User: The target is the disintegrin domain of mouse ADAMTS5 (a disintegrin and metalloproteinase with thrombospondin motifs 5).

Target sequence: ELPGQTYDATQQCNLTFGPEYSVCPGMDVCARLWCAVVRQGQMVCLTKKLPAVEGTPCGKGRVCLQGKCVDKTKKKYYSTSS

Starting minibinder: NLPLEIIIILNDKKGNKVPIPIEFSFANEYDPDEMVDFAIFLIKTLLKEKGMSLSQIKKKLKDPKFQKEIEKLFKKWLKKIKQ

Expert: All structures and binding outcomes here are computed predictions, not measurements.

User: Is a binder variant with I8Y and I40E predicted to bind more weakly or more strongly than the starting design, our reference?

Expert: The binder's I8, in strand 1, rests on target V44, while its I40, in helix 1, meets target R39, Q42 and V44. Predicted binding is roughly equal, so the reference stays. Y8 adds contact with target Q42, but E40 only grazes R39 and Q40. A gain may offset a loss, though the two effects cannot be separated.

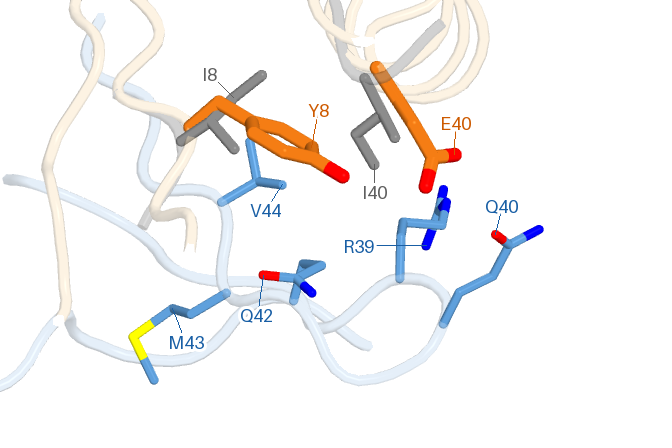
Binder mutations I8Y and I40E, with old side chains in gray, new ones in orange, and target R39, Q40, Q42, M43 and V44 in blue. In every panel, a dashed line is a polar contact in that particular model; the description keeps to bonds found in a majority of the models.

User: Might E5N with V36W be expected to bind more poorly?

Expert: In strand 1, binder E5 forms a salt bridge with target R32, touches W34 and pairs backbones with T47. In helix 1, binder V36 sits against target R39, V44 and L46. Yes, far poorer binding is expected, and both mutations are dropped. No reliable bound structure emerges. Tryptophan may be too bulky here, but E5N could also contribute.

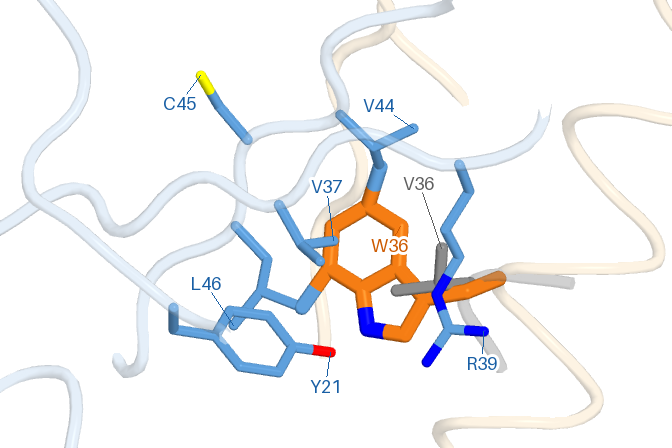
Binder V36W with target Y21, V37, R39, V44 and L46.

User: Is I8F alone expected to hold on to the target more tightly?

Expert: Binder I8 lies against target V44. The modelled grip loosens, so isoleucine stays. F8 reaches target Q42 as well as V44, but binder I40 loses both of these partners, and binder I9 stops packing against target M43. The ring may crowd its neighbors, although tyrosine is tolerated when I40E accompanies it.

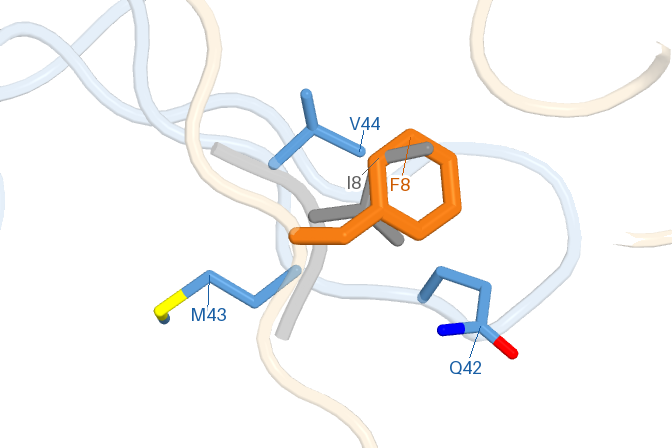
Binder I8F with target Q42, M43 and V44.

User: I'm thinking about D33K with I40S for the binder. Worth it?

Expert: Binder D33, in helix 1, hydrogen-bonds to target Y21 and forms a salt bridge with R39, though it lies near the similarly charged E20. Binder I40 covers target R39, Q42 and V44. Probably not; binding is predicted to fall, and the reference stands. K33 pairs with target E20 but brings positive charge beside R39, while S40 trades its packing for a hydrogen bond to the R39 backbone. Either change could be responsible.

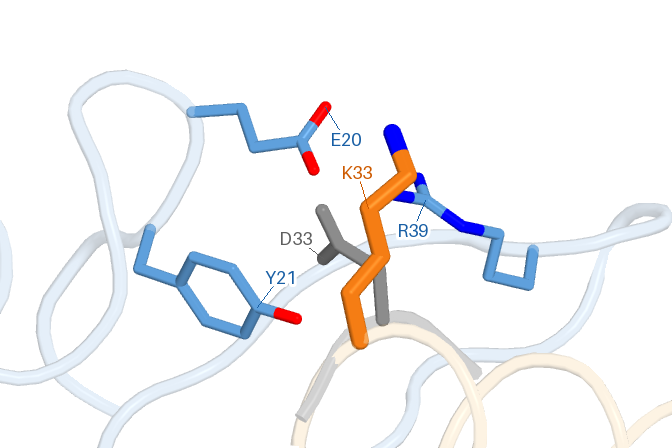
Binder D33K with target E20, Y21 and R39.

User: Explain whether L10M gains or loses predicted affinity compared with the reference.

Expert: Binder L10, in strand 1, only brushes target Q42. The variant gains slightly in predicted affinity and becomes the reference. M10 is just as peripheral. Elsewhere, binder L2 meets target K48 and binder D37 hydrogen-bonds to target Q40, but methionine's own contacts do not explain the gain.

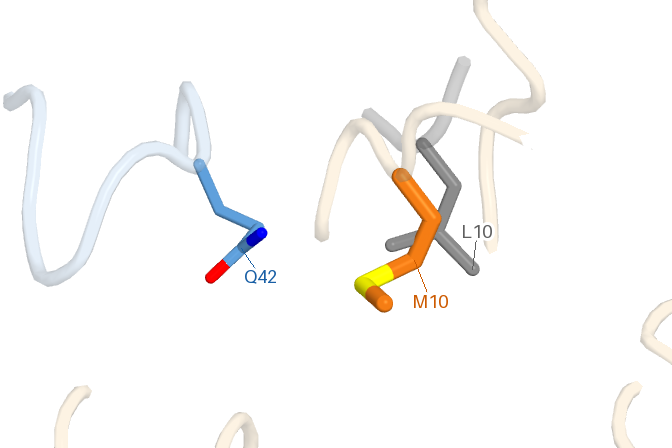
Binder L10M with target Q42.

User: Are E5Y and I40S predicted to make this binder stickier?

Expert: In the reference, binder E5 touches target W34 and K49 and pairs backbones with T47, while binder I40 contacts target R39, Q40, Q42 and V44. No, the variant is predicted to be less sticky and is set aside. Y5 keeps the backbone pairing and hydrogen-bonds to target K49, but leaves W34. Binder E23 loses its salt bridge to that lysine, and S40 hardly reaches target Q42. Lost packing at either site may contribute.

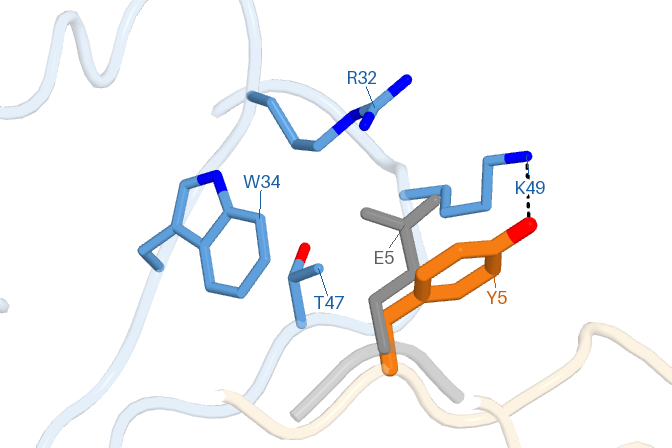
Binder E5Y with target R32, W34, T47 and K49.

User: Would I8V with I70L be predicted to bind more weakly than the reference, or more strongly?

Expert: Binder I8 touches target V44, whereas binder I70, in helix 3, has no lasting target contact. Stronger binding is predicted, and both mutations join L10M in the reference. V8 still meets target V44, and L70 remains off the interface. Valine may suit the strand with less bulk, or leucine may help the fold; the contacts do not settle which matters.

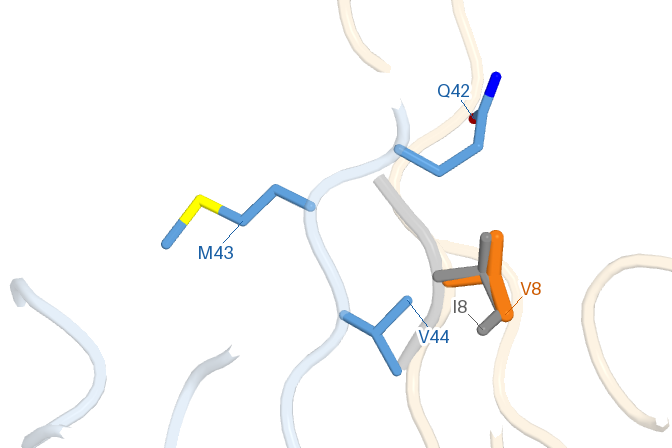
Binder I8V with target Q42, M43 and V44.

User: Might I40L be expected to bind more poorly?

Expert: Binder I40 lies across target R39, Q40, Q42 and V44. No; binding is expected to be similar, and the reference is unchanged. L40 touches the same residues, suggesting that an equally large hydrophobic side chain can cover this patch despite different branching.

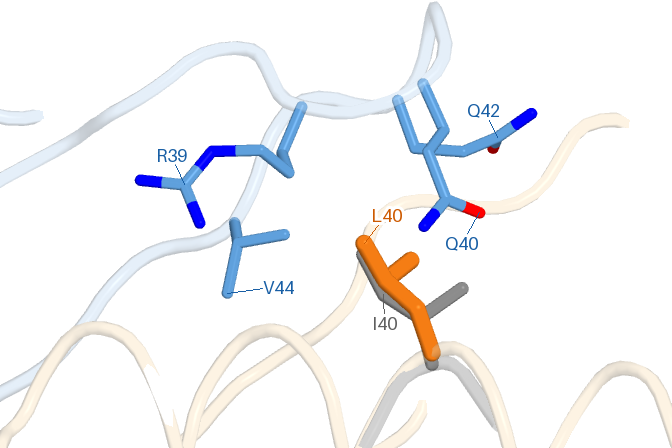
Binder I40L with target R39, Q40, Q42 and V44.

User: Is the I9V variant predicted to hold on more tightly?

Expert: Binder I9, in strand 1, packs against target M43 and hydrogen-bonds to it backbone to backbone. Seemingly not; the computed grip stays similar, so I9 remains. V9 preserves both interactions, which suggests that isoleucine's extra methyl group adds little.

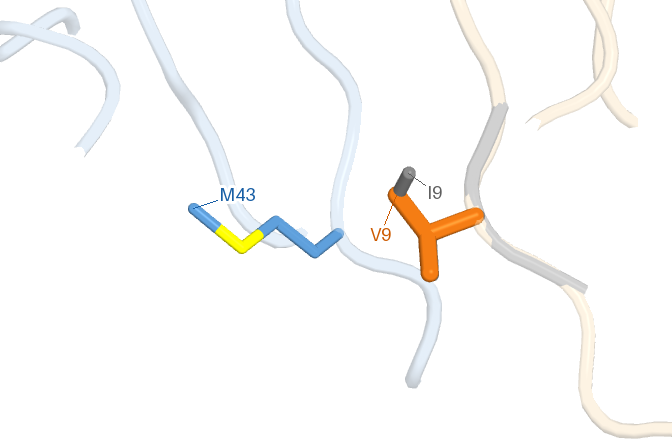
Binder I9V with target M43.

User: I'm considering P3S. Is it worth making?

Expert: Binder P3, early in strand 1, only skims target T47, K48 and K49. Probably, yes. A gain in binding is predicted, and P3S enters the reference. S3 hydrogen-bonds to target K49, and binder E29, in a loop, gains a salt bridge with target K48. These contacts may help, but so might freeing the strand from proline's rigid ring.

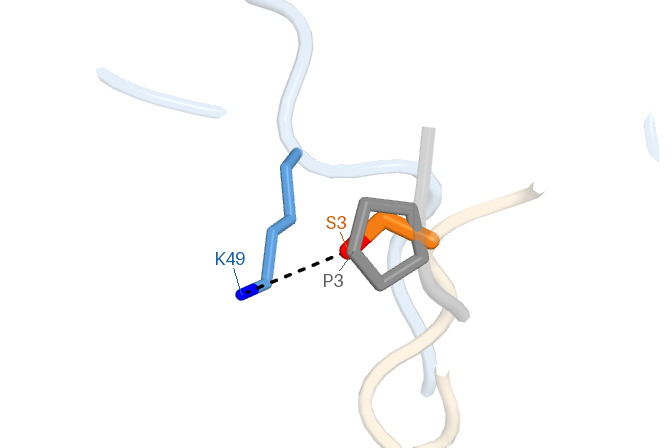
Binder P3S with target K49.

User: Explain whether I40S by itself gains or loses computed affinity.

Expert: Binder I40 still spans target R39, Q40, Q42 and V44. The variant loses predicted affinity and is not kept. S40 hydrogen-bonds to target Q42 but gives up the packing, and the links from binder S3 and E29 to the target's lysines disappear. Serine is probably too short to cover the patch, which may also partly explain the earlier losses involving I40S.

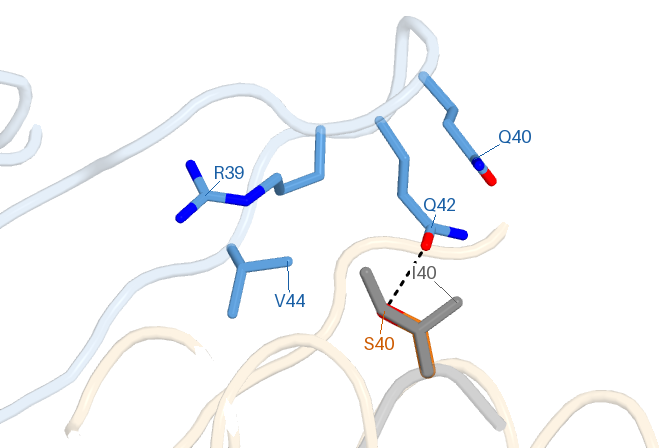
Binder I40S with target R39, Q40, Q42 and V44.

User: Are E23D and V36A expected to make the binder stickier?

Expert: Binder E23, in strand 2, forms a salt bridge with target K49, and binder V36 touches target V37, R39 and V44. No, the variant is modelled as about equally sticky, so the reference holds. D23 keeps the salt bridge, while A36 reaches only target V44. New contacts, including binder E5 with target R32 and binder I6 with target L46, may compensate.

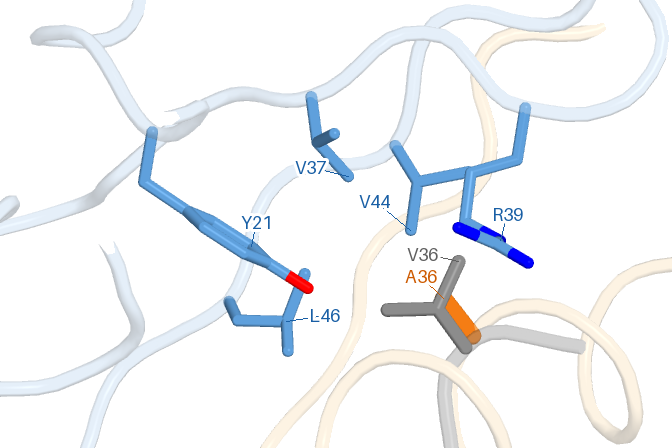
Binder V36A with target Y21, V37, R39, V44 and L46.

User: Would V36E weaken predicted binding or strengthen it?

Expert: Binder V36 again starts against target V37, R39 and V44. Probably neither; predicted binding is roughly equal, and valine stays. E36 forms a salt bridge with target R39, hydrogen-bonds to Y21 and touches L46, so the charge appears well accommodated. Losses elsewhere may cancel any benefit: binder S3, V8 and E29 give up their respective interactions with target K49, V44 and K48.

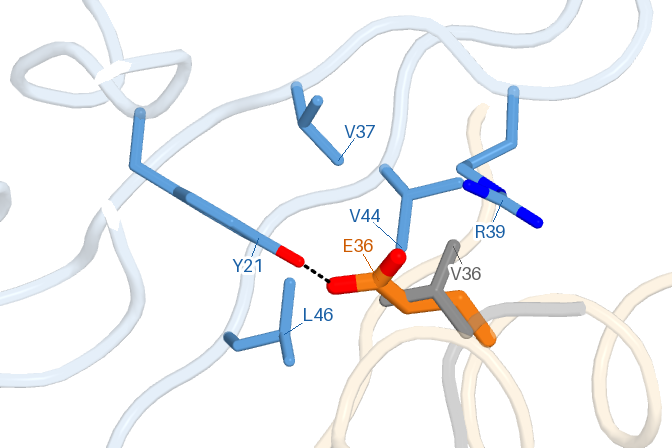
Binder V36E with target Y21, V37, R39, V44 and L46.

User: Might E5L be expected to bind more poorly?

Expert: Binder E5 rests on target W34 and pairs backbones with T47. No; similar binding is expected, and the reference is retained. L5 keeps both interactions and also packs against target T47, while binder E29 loses its salt bridge with target K48. Leucine plausibly stands in for glutamate's carbon stem, so the charge seems dispensable.

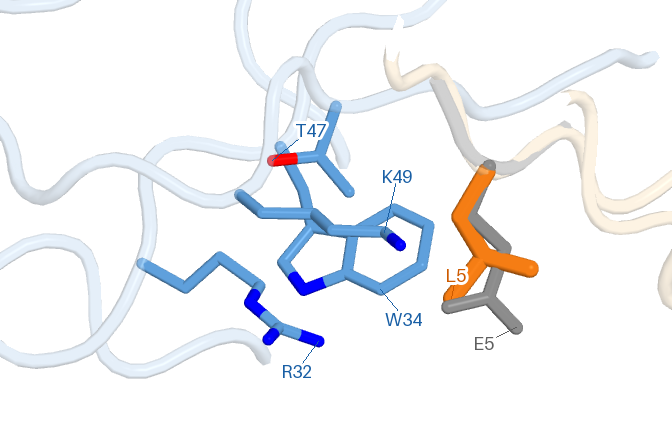
Binder E5L with target R32, W34, T47 and K49.

User: Which design is best overall?

Expert: It is the reference carrying P3S, I8V, L10M and I70L. Its predicted binding is far better than the starting design's, and its interface is modelled with confidence.

Final sequence: NLSLEIIVIMNDKKGNKVPIPIEFSFANEYDPDEMVDFAIFLIKTLLKEKGMSLSQIKKKLKDPKFQKELEKLFKKWLKKIKQ

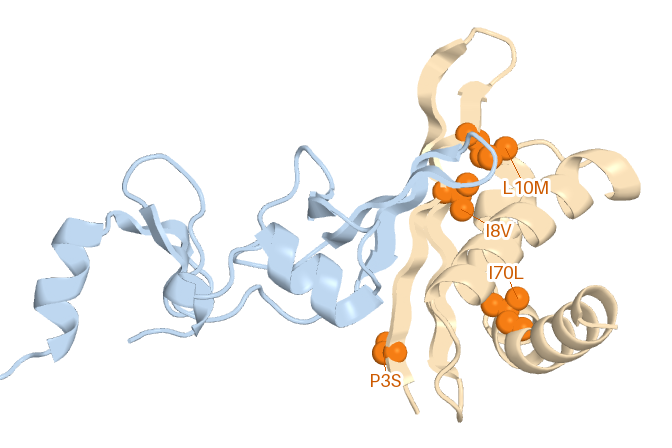
The final complex, with the target in pale blue, the binder in pale orange and side chains that differ from the start as orange spheres.

User: What does this target want from a binder?

Expert: The predictions favor a binder strand whose positions 5, 7 and 9 pair backbones with target T47, C45 and M43. Hydrophobic packing surrounds this pairing, with binder L4 against target F17 and L46, binder I7 against W34, and binder P32 against F17. On the binder, position 5 accepts glutamate or leucine, position 9 accepts isoleucine or valine, and position 3 favors serine over proline. Valine fits position 8, though its benefit cannot be separated from that of I70L.

They also favor acidic binder residues facing the target's positive charges, particularly D33 and D37 at target R39, and glutamate or aspartate at binder position 23 opposite target K49. Binder position 40 does well with isoleucine or leucine, while position 36 tolerates valine, glutamate or, alongside E23D, alanine.

The predictions argue against the binder mutations I40S and I8F, each unfavorable alone. V36W, E5N, E5Y and D33K also warrant caution, although each appears only in an unfavorable pair.